Client: The target is a DUF7739 domain-containing protein from Streptomyces, or possibly one domain of it: MGWNISHGGTRYGFSYSGVAMLRDHIKDAATRSERRLLDTVLAKRSSDPFSIPPRDARRMGDVLLAVADRLPVAGGDDWQGMARQIGESAIRAADANEPWRWS

The starting antibody Fv, with its heavy chain (HC) and light chain (LC) each numbered sequentially, is: VH: EVKLEESGGGLVQAGGSMKLSCVASGFTFSNFAYNWVRQSPEKGLEWVAEISSKLINYATHYAESVKGRFSISRDDSRSTVYLQMNNLRAEDTGIYYCTRNAPYRRSLLDYWGQGTSVTVSS VL: DIVLTQSPASLAVSPGQRATISCRPSESIEFSWWKSLNWFQQKPGQPPKLLIYAASNLESGVPARFTGSGSGTDFSLNIHPMEEDDIAMYFCQQINRDGDTFGGGTKLEIK

Predicted structure:
Amino acid sequence: MGWNISHGGTRYGFSYSGVAMLRDHIKDAATRSERRLLDTVLAKRSSDPFSIPPRDARRMGDVLLAVADRLPVAGGDDWQGMARQIGESAIRAADANEPWRWS
Amino acid sequence: EVKLEESGGGLVQAGGSMKLSCVASGFTFSNFAYNWVRQSPEKGLEWVAEISSKLINYATHYAESVKGRFSISRDDSRSTVYLQMNNLRAEDTGIYYCTRNAPYRRSLLDYWGQGTSVTVSS
Amino acid sequence: DIVLTQSPASLAVSPGQRATISCRPSESIEFSWWKSLNWFQQKPGQPPKLLIYAASNLESGVPARFTGSGSGTDFSLNIHPMEEDDIAMYFCQQINRDGDTFGGGTKLEIK
């Protein structure tokens, strides 16, 4: 089971455990202020669906790309790549002027 | 070599104002967040204020004890952090440290300056 | 706000023996998106220096004789064997969303 990240008719799937592990790497690579911005997306305590307005999605996407550049590559996992995919999906939603959806 | 150098401290009367500076060198200043932490014999170490990077629009946060009286700012072109302190009180007396917030290891305060002394006389 | 209670306030330890310093938060520190616990050393006339982050991880350049442990409401810093270079004040620190809190400190001396 996992998150579906989408805008309009497009979507990308990630497991709940994959997002949780990425979240742990991001908390170590992000400043406190960056974590305050990403809190609504990455610090969720439930699997309830939510949406982010396009303007907010763009800011979160920009921060995710900056944080991705700081993520270590450990154990063959591509946490940089996953963070970039998620960040780029936020920017695409913003470019399309569509809500960035997590469901 | 990472270096943070505070200046601007001294003796000031209660109710007065003072501005501290912290000049950074040896690293890319703009990538980091910065804090002020103060130390006194009575209260020990006390976090004062934080300022974020340009990416987060230089967002600021303050300890409750200084809200409305202190203002943290930064000038990335001069690699400098500031703390404007107004309406100073005796309990603001202490050594003020400038610290770098290192995101790579759980937002650690990984480098501290030597500190600048502030004494608020009554 | 979380209060960090350190004990003892002062401790004298003979060289080669074990020093143990306690830090007890007023509420449980569950390591998370926001919360963590660190240890700092402050030698006379110097700023604090990070020793241990996230309860048990040694900062680069810190000797292996320093050990951090604990969870929840009970954390400790252990120094074994004690050396004269370890004379200092020691502080625990919790990190949280809205700021940091420090313990009151423990003075470690040679005796």

Consultant: Every structure and effect here comes from computational prediction, not measurement.

Client: Explain what HC I56->L does to binding.

Consultant: It is predicted to impair binding. HC I56, in CDR-H2, rests against target S33 and E34. Leucine is just as hydrophobic but branches farther from the backbone, so shape may matter here, though the mutant cannot be placed reliably enough to tell. The starting design remains the incumbent, the best so far.

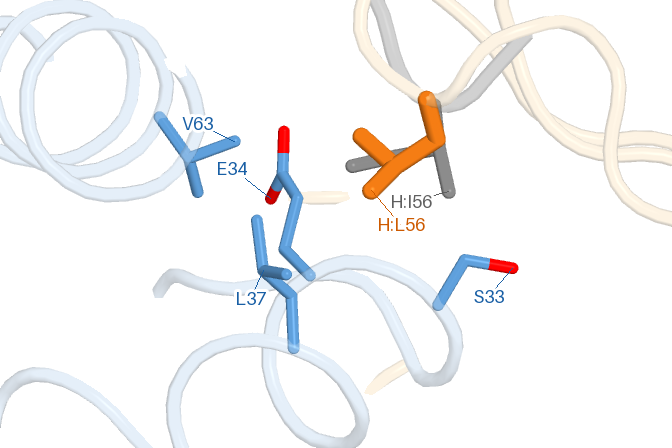
HC I56->L near target S33, E34, L37 and V63, with the old side chain gray, the new one orange and target residues blue. The close-ups each come from a single predicted structure, whose polar contacts are dashed; the description keeps to bonds found in a majority of the models.

Client: Would HC N101->A make the antibody bind any differently?

Consultant: No, predicted binding is essentially the same. HC N101, in CDR-H3, only grazes target R32, and alanine makes no lasting contact. Nearby, HC S107 gains a hydrogen bond to the backbone of target R32, while HC P103 loses its packing on target T31. The asparagine seems to contribute little, and the incumbent stays.

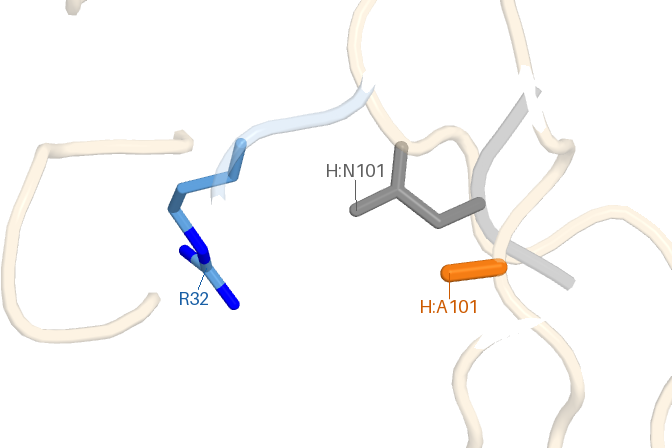
HC N101->A beside target R32.

Client: Evaluate LC W33->M: better, worse or equivalent?

Consultant: A far worse binder, by prediction. LC W33, in CDR-L1, lies against target R23, I26, K27, R35, L38, D39, L42 and A43, and hydrogen-bonds with R35 and D39. The methionine mutant has no dependable pose. A thin, flexible chain probably cannot cover this helical surface as the broad indole does, and it lacks the ring's hydrogen-bond donor.

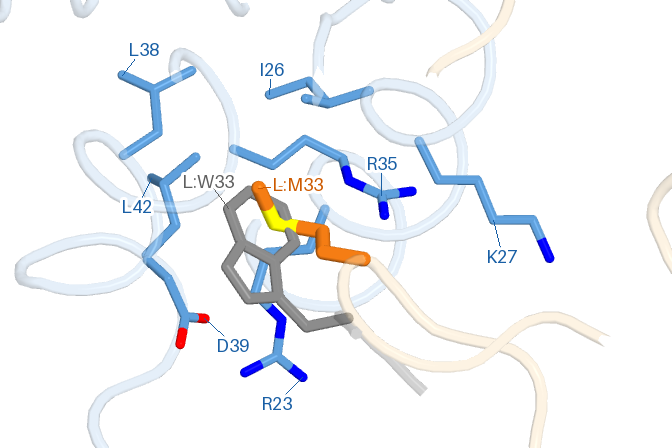
LC W33->M among target R23, I26, K27, R35, L38, D39 and L42.

Client: What does LC G99->H do?

Consultant: It impairs modelled binding. LC G99, in CDR-L3, hydrogen-bonds to target R32 through its backbone. Glycine allows turns that other residues find awkward, so histidine may strain or crowd the loop, but the mutant's placement is too uncertain to show this.

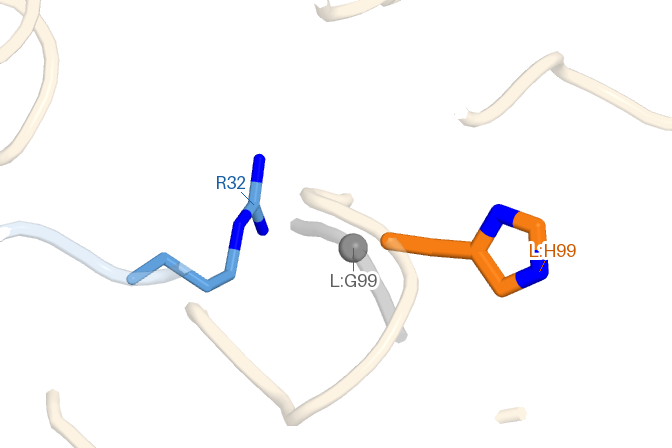
LC G99->H beside target R32.

Client: Would LC R97->M bind differently from the incumbent?

Consultant: Yes, it is expected to bind much more weakly. LC R97, in CDR-L3, forms a salt bridge with target D39 and a backbone hydrogen bond to target R36. Methionine keeps much of the length but none of the charge. That loss may matter, although no trustworthy pose emerges to confirm it.

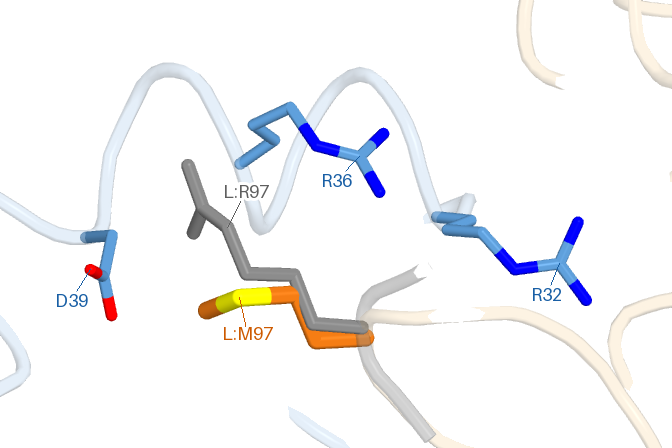
LC R97->M with target R32, R36 and D39.

Client: Is LC W34->D better, worse or equivalent?

Consultant: Far worse in the predictions. LC W34, in CDR-L1, packs against target R35, R36 and D39, and the mutant finds no convincing pose. Aspartate could in principle pair with those arginines, but it gives up the flat surface they lie against and brings negative charge near target D39. Either could explain the drop.

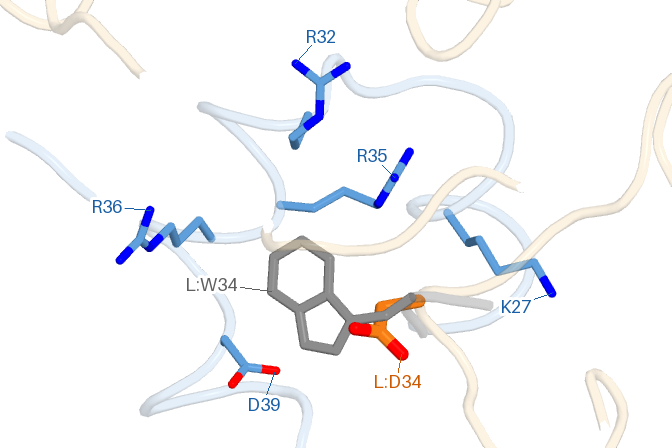
LC W34->D with target K27, R32, R35, R36 and D39.

Client: Explain the effect of HC L55->F.

Consultant: It weakens computed binding. HC L55, in CDR-H2, makes a small hydrophobic contact with target V63. Phenylalanine is also nonpolar, but its rigid ring may be too bulky there. The mutant's position is unresolved, so that remains an inference.

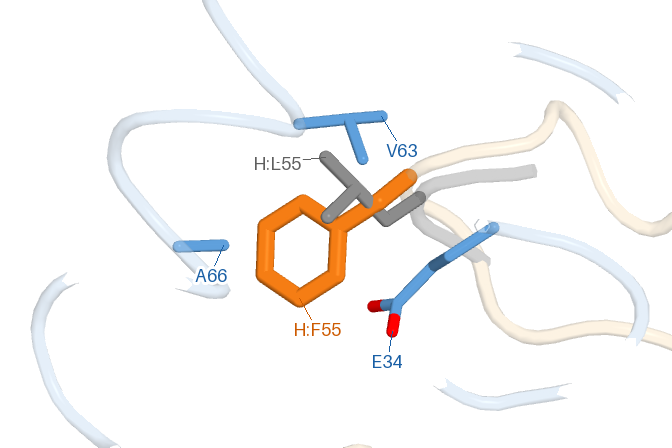
HC L55->F near target E34, V63 and A66.

Client: Would HC E50->Q change how strongly it binds?

Consultant: Yes, it is predicted to bind far more weakly. HC E50, in CDR-H2, packs on target R32 and forms salt bridges with both R32 and R36. The mutant cannot be positioned with confidence. Glutamine is almost the same size but neutral, which points to the negative charge as the important feature.

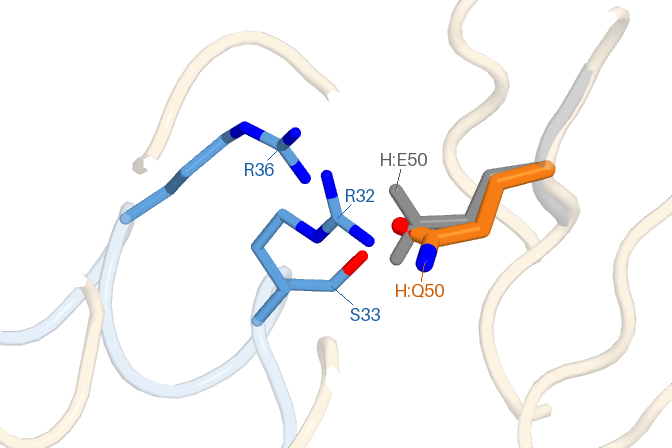
HC E50->Q, laid onto the earlier design's pose, with target R32, S33 and R36.

Client: How does HC A33->D rate?

Consultant: As a better binder, by prediction. HC A33, in CDR-H1, has no steady contact with the target, whereas aspartate hydrogen-bonds to target T31 and S33. HC N57 also comes to rest on target R59. The carboxylate seems to put an idle position to work, and it may suit the positive charge around this stretch. This mutant becomes the incumbent.

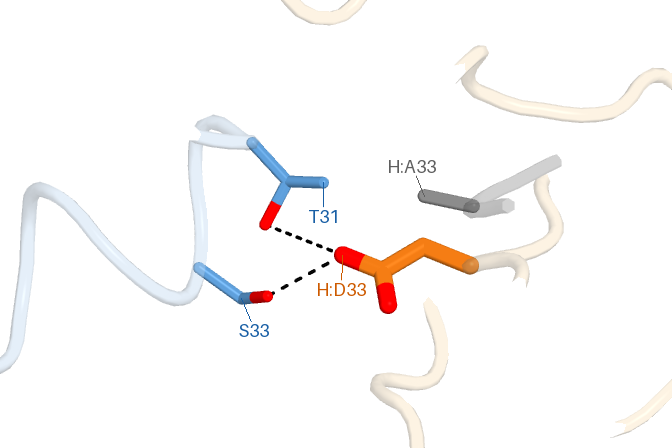
HC A33->D with target T31 and S33.

Client: What does LC D98->E do to that design?

Consultant: It impairs predicted binding. LC D98, in CDR-L3, only brushes target R36, and glutamate makes no persistent contact. LC N96 also loses its backbone hydrogen bond to target R32. Since the charge is unchanged, the extra length may be disturbing the loop.

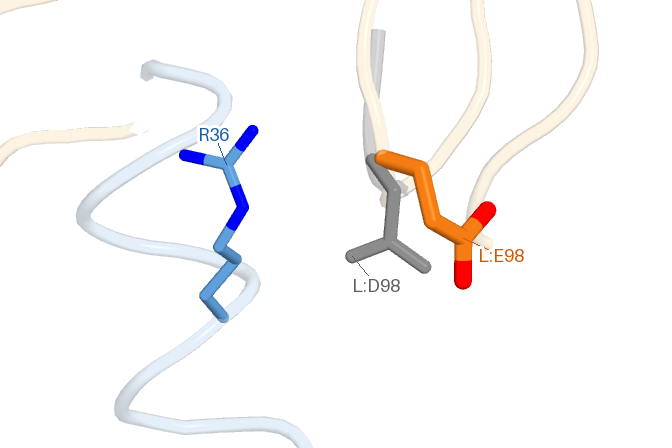
LC D98->E beside target R36.

Client: Would LC W33->T bind any differently?

Consultant: Yes, far more weakly in the model. In the incumbent, LC W33 still spans the target patch from R23 to A43 and hydrogen-bonds with R35 and D39. The threonine mutant has no reliable pose. Neither its small polar side chain nor methionine's longer nonpolar one substitutes, which suggests the site needs the large ring.

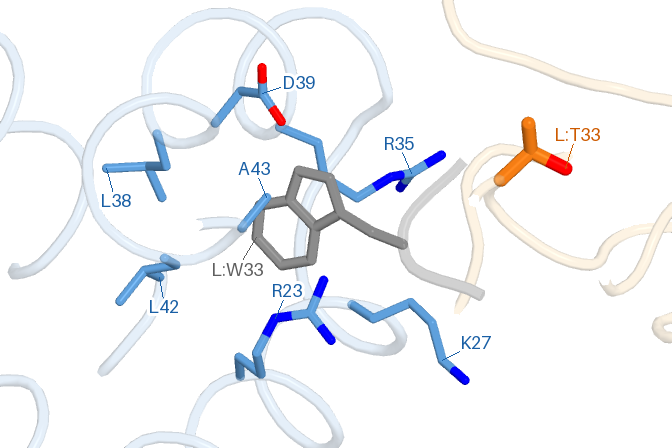
LC W33->T, laid onto the earlier design's pose, with target R23, K27, R35, L38, D39, L42 and A43.

Client: Evaluate HC E50->Q now that HC D33 is present.

Consultant: A much worse binder, as computed. HC E50 still bridges target R32 and R36 in the incumbent, and glutamine again leaves the pose uncertain. The added aspartate does not compensate, so the charge apparently has to sit where it can reach these arginines.

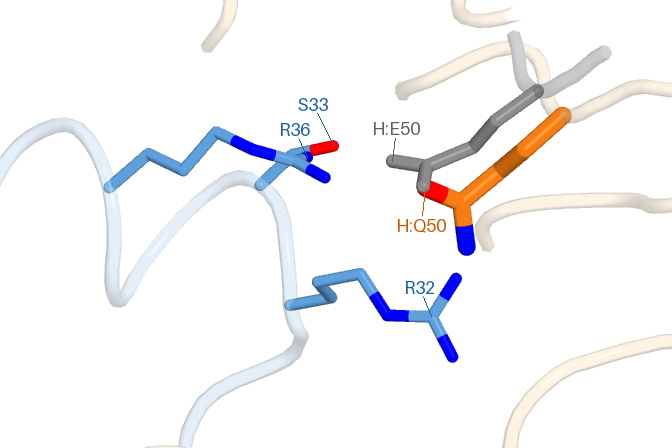
HC E50->Q with target R32, S33 and R36.

Client: Explain what HC P103->A does.

Consultant: It greatly enhances predicted binding. In the incumbent, HC P103 of CDR-H3 packs on target R70 and hydrogen-bonds to it through the backbone. Alanine only skims R70, and HC N57 loses its contact with target R59. These losses do not explain the gain, though removing proline's constraint may let the loop settle better. The new incumbent carries HC A33->D + HC P103->A.

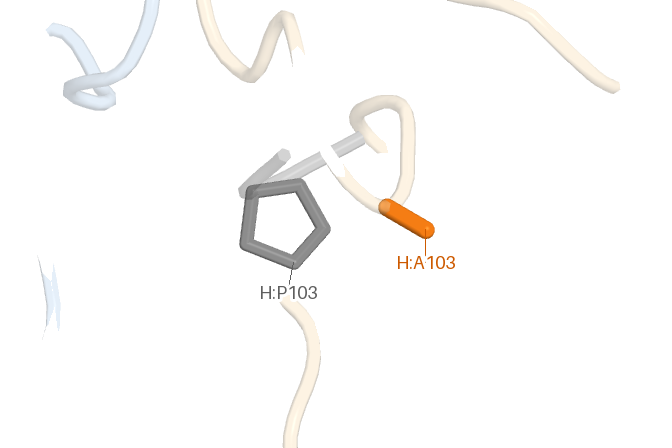
HC P103->A, with the old binder laid onto the new pose and no target residue close enough to draw.

Client: Would LC R97->A bind differently from this incumbent?

Consultant: Yes, the prediction is for much weaker binding. Here LC R97 shows only its backbone hydrogen bond to target R36, which alanine keeps. HC I56 gains packing on target V63 and HC R105 a salt bridge with target D28, but LC W33 loses its hydrogen bond to the backbone of target R35.

The contacts explain little of so large a drop. As methionine also fares badly, the arginine may support the neighboring loops or supply useful charge even without a steady salt bridge.

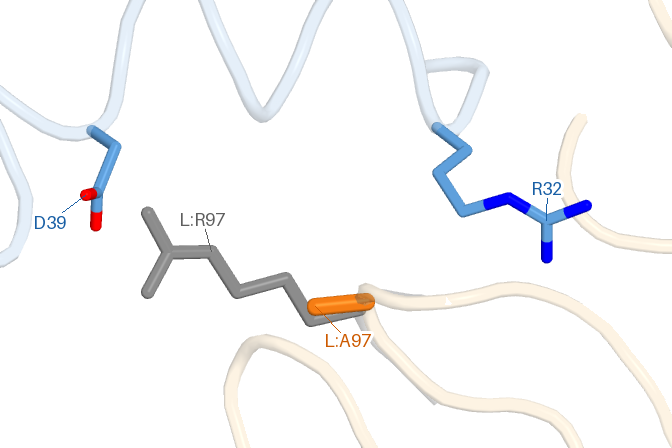
LC R97->A with target R32 and D39.

Client: And LC G99->T: better, worse or equivalent?

Consultant: Worse, according to the model. LC G99 now has only marginal contact with target R32, while threonine makes a backbone hydrogen bond to it, so the contacts do not account for the decline. Together with histidine, this suggests the turn prefers glycine's freedom or small size.

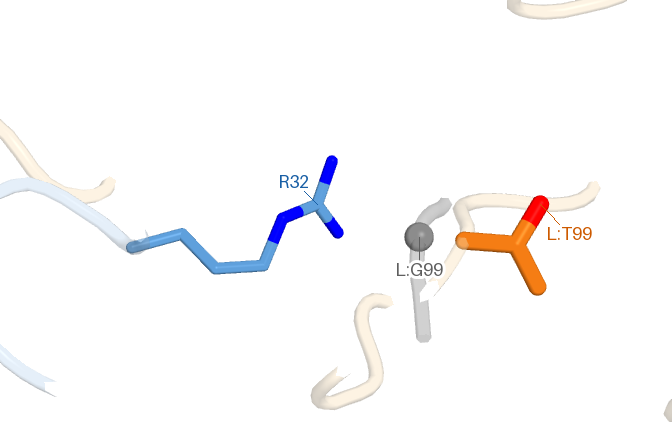
LC G99->T beside target R32.

Client: What does LC N96->G do to binding?

Consultant: It is predicted to impair it. Asparagine and glycine both make the backbone hydrogen bond from this CDR-L3 position to target R32, so no lost contact explains the result. Glycine may simply leave the loop too loose.

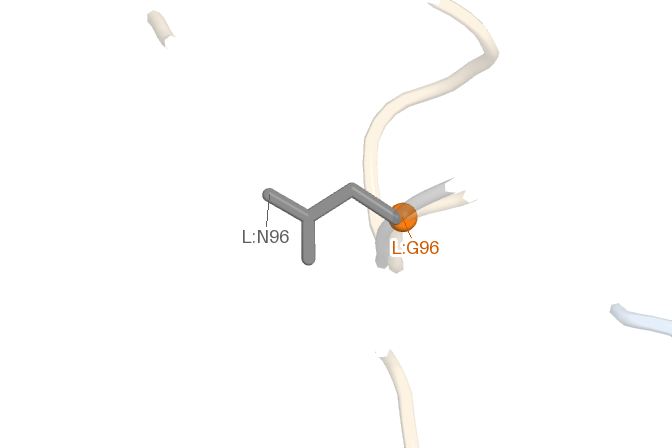
LC N96->G, with no target residue close enough to draw.

Client: Which design comes out best overall?

Consultant: The one with HC A33->D + HC P103->A. It is predicted to bind far better than the start, with moderate confidence in the modelled interface. Its sequence is: VH: EVKLEESGGGLVQAGGSMKLSCVASGFTFSNFDYNWVRQSPEKGLEWVAEISSKLINYATHYAESVKGRFSISRDDSRSTVYLQMNNLRAEDTGIYYCTRNAAYRRSLLDYWGQGTSVTVSS VL: DIVLTQSPASLAVSPGQRATISCRPSESIEFSWWKSLNWFQQKPGQPPKLLIYAASNLESGVPARFTGSGSGTDFSLNIHPMEEDDIAMYFCQQINRDGDTFGGGTKLEIK

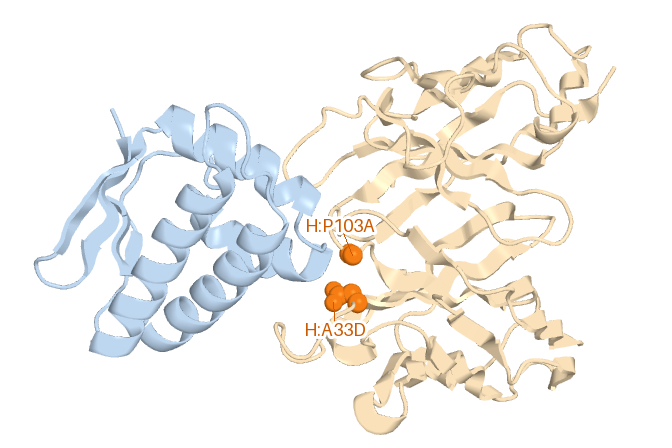
The whole final complex, with the target pale blue, the binder pale orange and side chains that differ from the start as orange spheres.

Client: What does this target want from a binder?

Consultant: The predictions favor tryptophan at LC 33, covering the target's helical patch around I26, L38 and L42, and another at LC 34, against target R35, R36 and D39. They also favor well-placed acids: HC E50 pairs with target R32 and R36, and HC D33 hydrogen-bonds to target T31. LC D100 also pairs with target R32, though no mutant tests it.

At the edge, the preference is for aliphatic side chains, with HC L55 on target D62 and V63 and HC I56 on target S33 and E34. In CDR-H3, alanine is favored over proline at HC 103, with HC Y104 and R106 lying against target R70. CDR-L3 does best with LC N96, R97, D98 and G99 intact, even where their side chains make little direct contact.

The predictions argue against shrinking either tryptophan, neutralizing HC E50 or LC R97, and adding a side chain at LC 99. Even conservative swaps at HC 56 and LC 98 cost modelled binding, so similar chemistry is no guarantee of a similar fit.